Substitutions in a nanobody against an SMI1/KNR4 family protein

The target is an SMI1/KNR4 family protein from the PVC group, or possibly one domain of it: MVSTLTPLESAVLEALLQPSGDPFDALRQQLAHASVAKREFSGVGFFTHFSLPTDARIRRDLSDCQLGSIGADIAGLQHGAGFLLFVRDGVVSFLEGFSYDEPWPAEVKEFRVYAHQTI

The starting nanobody, numbered sequentially rather than by an antibody scheme: QVQLQESGGGLVQPGGSLRLSCAASGRTSSILFMGWFRQAPGKGREFVASIYWRRDWTDYTDSVKGRFTISRDNAKNTMYLQMNNLKPEDTATYYCARLLVGVGGINKDGASHWGQGTQVTVSS

Computed backbone of the complex, before any changes:
Amino acid sequence: MVSTLTPLESAVLEALLQPSGDPFDALRQQLAHASVAKREFSGVGFFTHFSLPTDARIRRDLSDCQLGSIGADIAGLQHGAGFLLFVRDGVVSFLEGFSYDEPWPAEVKEFRVYAHQTI
Amino acid sequence: QVQLQESGGGLVQPGGSLRLSCAASGRTSSILFMGWFRQAPGKGREFVASIYWRRDWTDYTDSVKGRFTISRDNAKNTMYLQMNNLKPEDTATYYCARLLVGVGGINKDGASHWGQGTQVTVSS
């Protein structure tokens, strides 16, 4: 588990990576060793970028993909939030959270993550 | 509803270039990923390239890497496919599409919305 994740980020990543098998097993391993390199705010959401240590034991062989099966109800957002986890060049790259045309709350206090089939 | 309209197809000689455009209209705030597919006569529709609408994050099928470039202009709600060094095997009807993301990622086998298609013919 990345030590500098927000509670929302932790809940979203846990839910996104709940299935077993690849890429989920490998992403869980990567994220267990990752740190937050930076966090960007866009007015309607955030980008949390990851970095991985140089360690031969960490798998770096994932195909590029984007996982997006998790949304959240967040206090202050009428239409909830969506999330995407981006994988590039073998490794996890960033998590994005976004509202649907609403200002992102200054602080995320109450939220409930949920699964959806597609976005 | 989202409506998609392609343009920019045509006849070109091998080695030539074309730029395709796809204008999106309607409920565009729900768009996360857009892409290009192509279908040659007698074949199924195949994935060519995709782009994340909220920032430049792109993907390409192997046969077009280094030759095709997908891009977007969000102010115009328009996606582009710059096709360079065209080959006869690139001949197809090209479709723009709105892609969905599910549990396993982007579905490169299909899309939620399609344009009508634009013909690209590469012939000497």
């Amino acid at each position: 588990m990345v030590s500098t994740l927000t509670p929302l980020e932790s809940a979203v990543l846990e839910a996104l990576l709940q299935p077993s098998g690849d890429p989920f097993d490998a992403l869980r391993q990567q994220l267990a060793h990752a740190s937050v390199a930076k966090r960007e705010f866009s007015g309607v959401g955030f980008f949390t970028h990851f970095s991985l240590p140089t360690d031969a034991r960490i798998r770096r062989d994932l195909s590029d993909c984007q996982l997006g099966s998790i949304g959240a109800d967040i206090a202050g957002l009428q239409h909830g939030a969506g999330f995407l986890l981006f994988v590039r060049d073998g490794v996890v790259s960033f998590l994005e959270g976004f509202s649907y045309d609403e200002p992102w709350p200054a602080e995320v206090k109450e939220f409930r993550v949920y699964a959806h089939q597609t976005i | 509803q989202v409506q998609l309209q392609e343009s920019g197809g045509g006849l070109v000689q091998p080695g030539g270039s074309l730029r395709l455009s796809c204008a999106a209209s309607g409920r565009t705030s729900s768009i996360l990923f857009m892409g290009w597919f192509r279908q040659a006569p007698g074949k199924g529709r195949e994935f060519v390239a995709s782009i994340y609408w909220r920032r430049d994050w792109t993907d390409y099928t192997d046969s077009v890497k280094g030759r095709f470039t997908i891009s977007r202009d969000n102010a115009k709600n328009t996606m582009y496919l710059q096709m360079n060094n065209l080959k006869p095997e690139d001949t197809a009807t090209y479709y723009c599409a709105r892609l969905l993301v599910g549990v396993g990622g982007i579905n490169k086998d299909g899309a939620s919305h399609w344009g009508q298609g634009t013909q690209v013919t590469v012939s000497s």

Every structure and binding effect described here is a prediction, and nothing has been measured.

What does changing the binder's L to Y at position 32, in CDR1, do? The variant scores below the starting design, which remains the running best. L32 rests against target F98 and I119, and the tyrosine keeps both while reaching target Y100. Elsewhere, binder L100 loses target T118 and binder V101 loses target G68, which may outweigh the added contact.

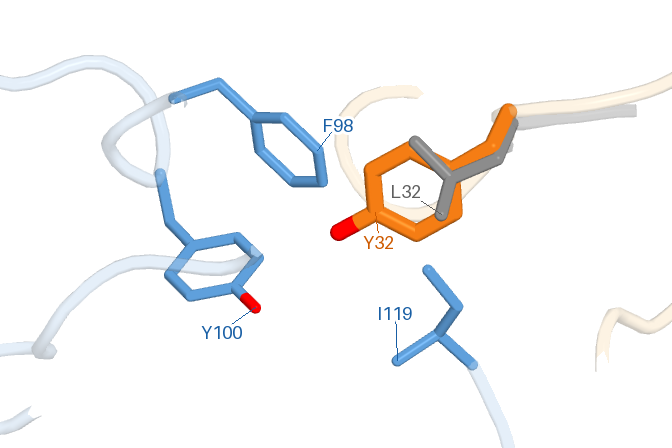
L to Y at position 32, with the old side chain gray, the new one orange, and target F98, Y100 and I119 blue. Dashes in these pictures mark polar contacts in a single prediction; some don't hold up in repeat predictions, and the text doesn't count them.

How does G to D at position 104, in CDR3, fare? Predicted binding is about the same, so the glycine stays. G104 only grazes target L67, and the aspartate merely brushes target L67 and F24. Binder V101 loses its contact with target G68 at no evident cost.

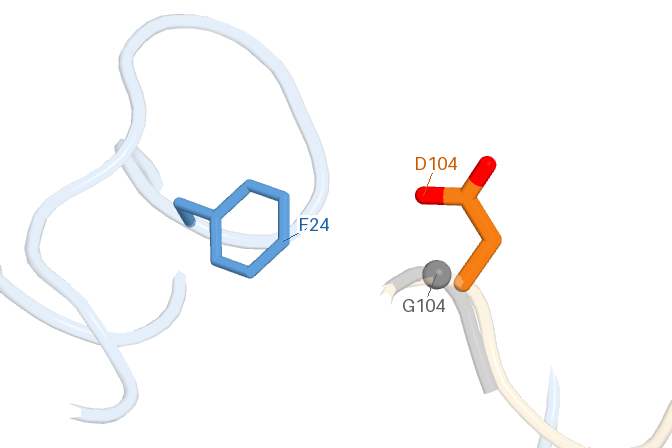
G to D at position 104, with target F24.

What follows from R to K at position 55, in CDR2? This variant scores about level with the running best and is not kept. Both side chains lie against target F47 and F94, and the lysine adds a salt bridge to target E40. That charge pairing seems to bring little net benefit.

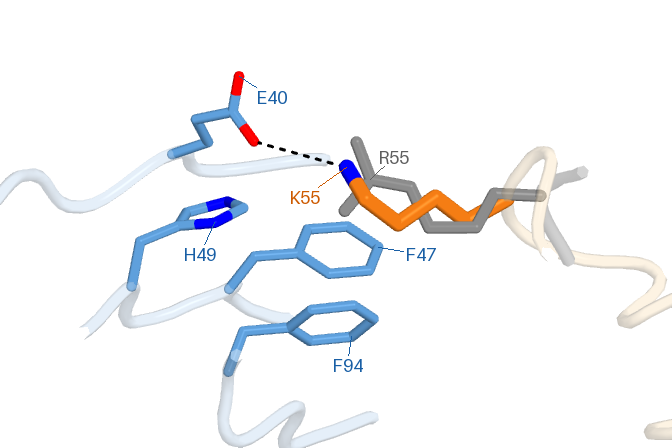
R to K at position 55, with target E40, F47, H49 and F94.

What about Y to N at position 52, in CDR2? The variant is a far poorer predicted binder and is dropped. Y52 covers L84 and F86 on a target strand and hydrogen bonds to target E96. With asparagine, the binder cannot be placed reliably, so the new contacts are unknown. A short polar side chain probably cannot replace the ring on this hydrophobic surface.

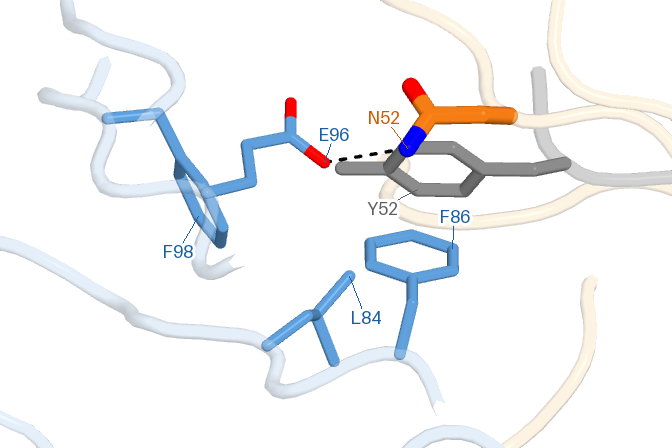
Y to N at position 52, with target L84, F86, E96 and F98.

How do W to M at position 53 and R to I at position 55, both in CDR2, fare together? The pair is predicted to bind better and becomes the running best. Position 53 has no consistent contact with the target before or after. I55 sits against target F47 and F94 as the arginine did, and a branched hydrocarbon may suit those rings better than a charged side chain. Neither substitution is tried alone, so the credit cannot be assigned.

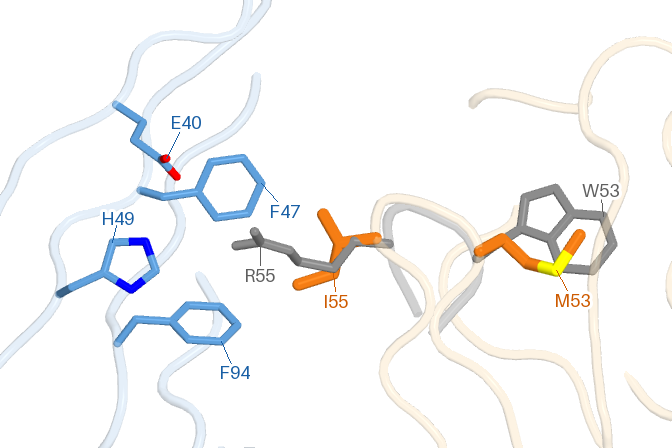
W to M at position 53 and R to I at position 55, with target E40, F47, H49 and F94.

What happens with Y to R at position 52 plus V to F at position 101, in CDR3? The variant scores far below the running best and is discarded. No dependable model of the complex emerges. Y52 had engaged target L84, F86 and E96, while V101 touched target L67 and L84 and shared a backbone hydrogen bond with target I119. Losing the tyrosine is a plausible cause, given the asparagine result, but the bulkier residue at 101 may contribute.

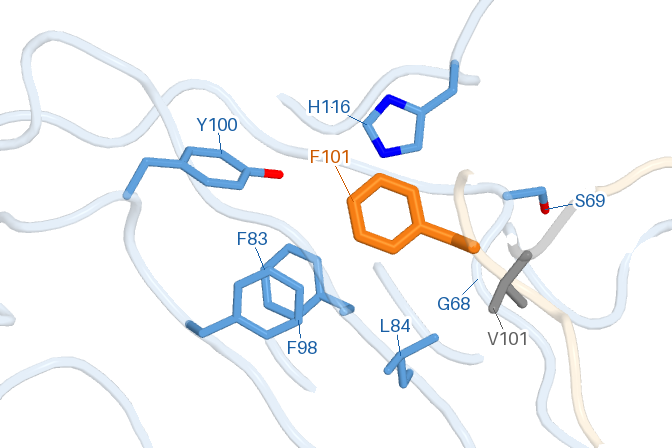
V to F at position 101, with target G68, S69, F83, L84, F98, Y100 and H116.

Does V to D at position 103, in CDR3, change the prediction? It scores about the same, and the running best stands. The valine lies against target S69, whereas the aspartate only skims target F24, L67, S69 and Q117. Binder I106 gains contact with target Q66 as binder V101 loses target L67, shifts that may offset each other.

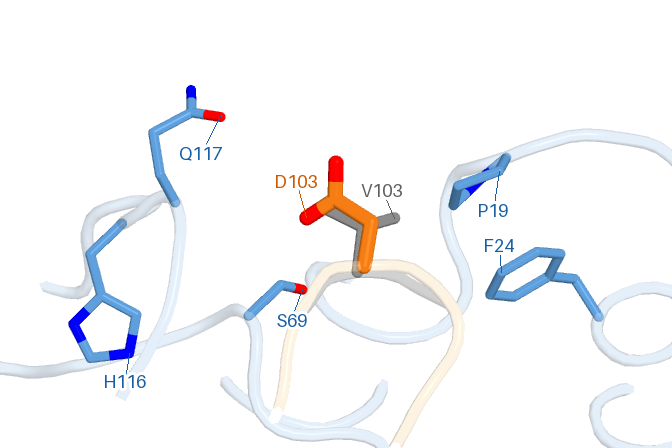
V to D at position 103, with target P19, F24, S69, H116 and Q117.

What comes of R to N at position 54, in CDR2, with L to V at position 99, in CDR3? The variant is predicted to bind far worse, and neither substitution is kept. R54 forms a salt bridge with target E96 and leans on target F98, but the asparagine offers only a hydrogen bond to E96. Position 99 hardly reaches target I119 either way. Binder W57 gains target Q66 and V87, while binder F33 and V101 lose target F86 and L67, respectively. The missing charge and reach of arginine are the likeliest cause, though this pair cannot prove it.

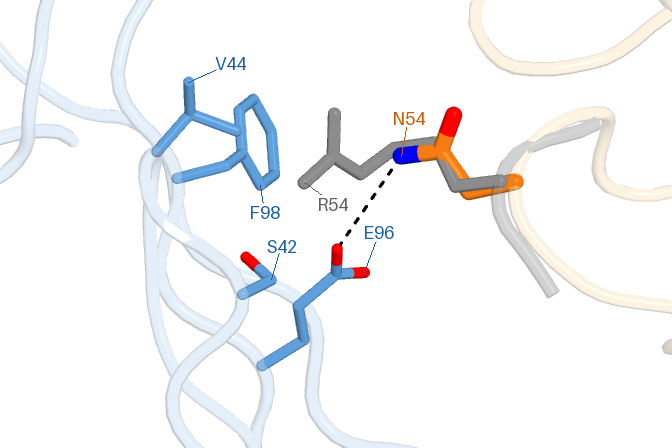
R to N at position 54, with target S42, V44, E96 and F98.

Where does I to L at position 106, in CDR3, leave the design? It scores above the running best and takes its place. The isoleucine only grazes Q66 on a target strand, while the leucine pairs with it through a hydrogen bond between backbones. Moving the side chain's branch farther from the main chain may let the loop settle against that strand. The gain comes despite binder V103 loosening its contact with target S69.

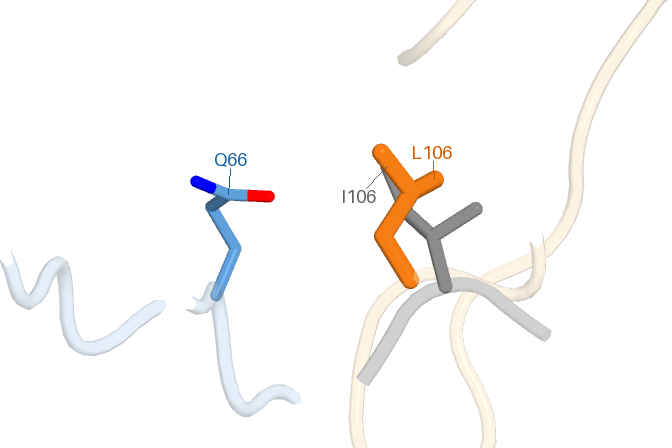
I to L at position 106, with target Q66.

What is the effect of V to F at position 101 with D to G at position 109, both in CDR3? The result is a poorer predicted binder, which is set aside. The phenylalanine keeps the valine's contacts with target G68 and L84 but loses target L67 and the backbone hydrogen bond to target I119. Binder L32 and L100 also come away from target I119 and T118. The larger ring may displace the target's tail, although position 109, with no stable target contact in either form, could matter through loop flexibility.

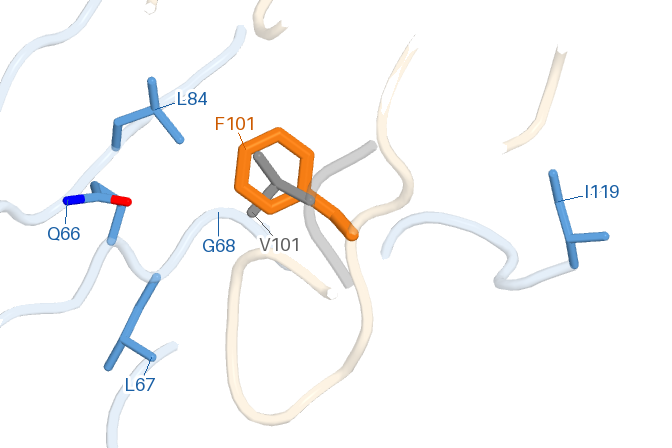
V to F at position 101, with target Q66, L67, G68, L84 and I119.

How does the design respond to Y to P at position 52 with L to V at position 100, in CDR3? It scores far below the running best, which is unchanged. Proline barely reaches target F86 and gives up the tyrosine's hold on target L84 and E96. The valine trades the leucine's contact with target T118 for a faint one with I119. Binder R54 loses its salt bridge to target E96. Binder I55 and W57 gain target F86 and S93, and binder D59 forms a salt bridge with target R88, but these do not compensate. Removing Y52 is again the main suspect.

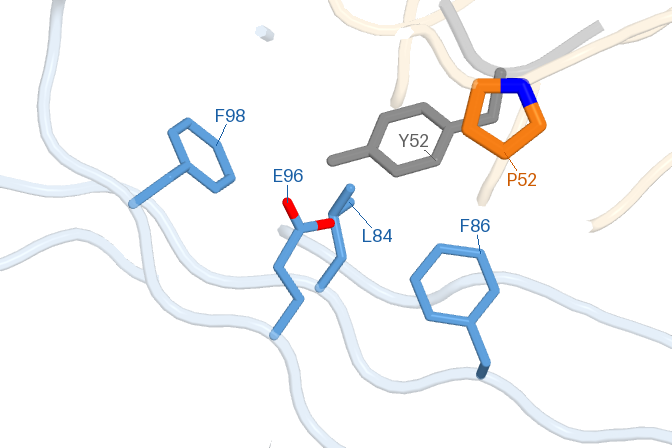
Y to P at position 52, with target L84, F86, E96 and F98.

What do L to V at position 32 and G to E at position 104 do together? Predicted binding is far worse, so both are left behind. The shorter valine no longer reaches target F98 and I119, and only brushes target L84. The glutamate, like the glycine, scarcely meets target L67, and binder V103 regains target S69. Since aspartate at 104 made little difference earlier, the lost packing at 32 seems the more likely cause.

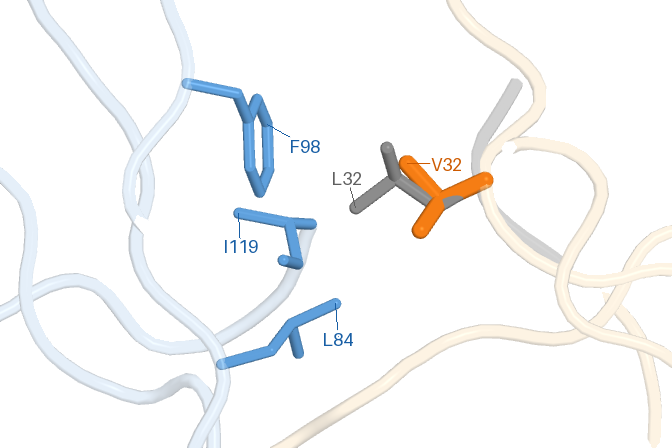
L to V at position 32, with target L84, F98 and I119.

How does V to F at position 103 compare? The variant is predicted to bind worse and is not carried forward. In the running best, the valine lightly touches target F24, L67, S69 and Q117, while the phenylalanine settles against S69. These contacts do not explain the decline.

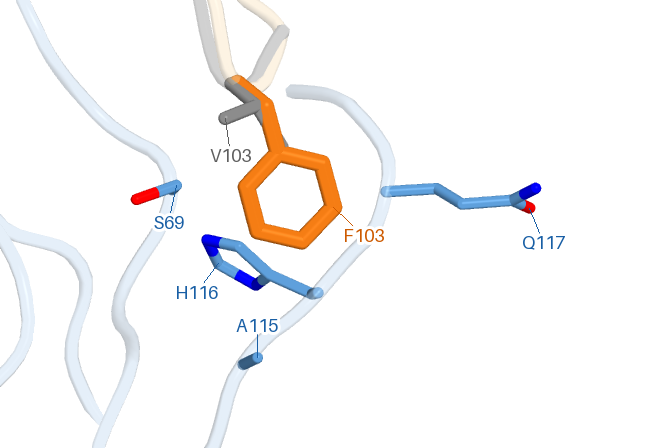
V to F at position 103, with target S69, A115, H116 and Q117.

What does L to Y at position 32 do in a binder carrying M53, I55 and L106? It gives a better predicted binder and the new running best. Where the leucine met target F98 and I119, the tyrosine lies against the rings of target F98 and Y100, and binder V101 gains packing against target I119. This time the CDR3 contacts with target T118 and G68 are not lost, which may be why the same substitution has the opposite effect.

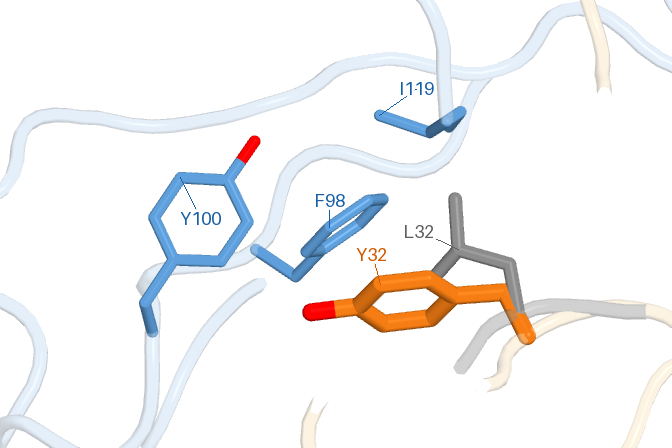
L to Y at position 32, with target F98, Y100 and I119.

What about G to T at position 102 together with V to D at position 103, both in CDR3? The variant scores above the running best and replaces it. Position 102 stays peripheral, skimming target G68 and S69 before and S69, Q117 and T118 after. V103 only grazed target F24 and S69, but the aspartate rests against target H116 and hydrogen bonds to it. Aspartate alone made little difference earlier, so the threonine or the substitutions kept since then may help position it.

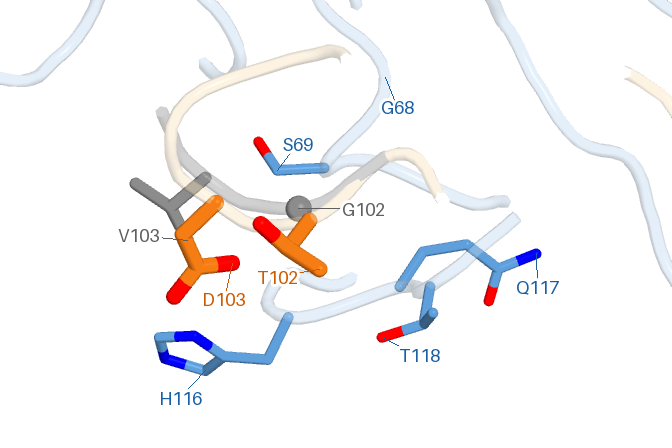
G to T at position 102 and V to D at position 103, with target G68, S69, H116, Q117 and T118.

What happens with Y to L at position 32? The variant is predicted to bind far worse, so the tyrosine stays. Y32 now touches target F98, Y100 and I119, and the leucine keeps only F98 and I119. Binder D103 loses its hold on target H116, and target T118 passes from binder L100 to binder T102. The tyrosine therefore appears to support the arrangement of CDR3 as well as making its own contacts.

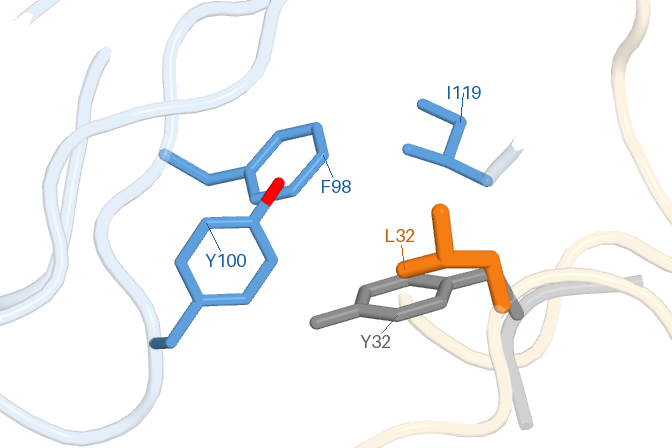
Y to L at position 32, with target F98, Y100 and I119.

How do F to L at position 33, in CDR1, and G to S at position 105, in CDR3, fare? They make a far poorer predicted binder and are not kept. F33 lies across target Q66, L84 and F86, whereas G105 hardly touches target Q66 and L67. The variant's placement on the target is too uncertain to read contacts from. Losing the aromatic ring may be responsible, though the loop could also need the flexibility of glycine.

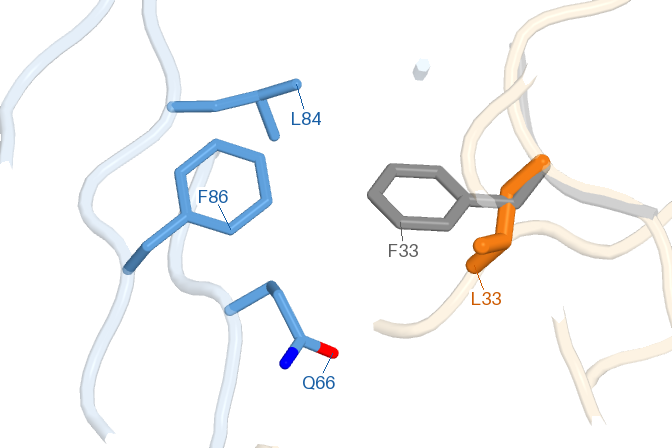
F to L at position 33, laid onto the earlier design's pose, with target Q66, L84 and F86.

The best design overall carries Y32, M53, I55, T102, D103 and L106, has a confidently modelled interface, and is predicted to bind far better than the start: QVQLQESGGGLVQPGGSLRLSCAASGRTSSIYFMGWFRQAPGKGREFVASIYMRIDWTDYTDSVKGRFTISRDNAKNTMYLQMNNLKPEDTATYYCARLLVTDGGLNKDGASHWGQGTQVTVSS

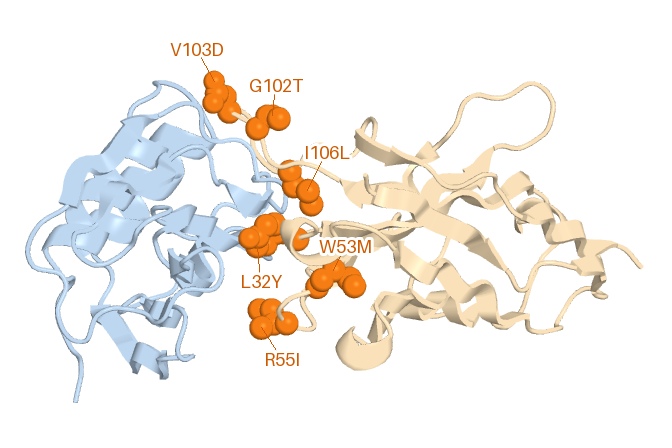
The whole final complex, with the target pale blue, the binder pale orange and the side chains that differ from the start as orange spheres.

Against this target, the predictions favor aromatic rings over the hydrophobic strands. Binder F33 and Y52 cover target L84 and F86, and binder W57 lies against target F86, R88 and F94. Target E96 is best served by a hydrogen bond from binder Y52 and a long, positive side chain at binder position 54. At position 55, a nonpolar side chain is enough to cover target F47 and F94.

Around that core, the predictions favor tyrosine at binder position 32, reaching target F98 and Y100, provided CDR3 keeps its contacts. In CDR3 they favor a compact V101 and an L106, whose backbones bond to target I119 and Q66, and D103 alongside T102 to engage target H116. They argue against replacing Y52, shortening residue 32 or putting phenylalanine at 103. Less certainly, since these changes come only in pairs, they also discourage giving up F33 or R54 and enlarging V101.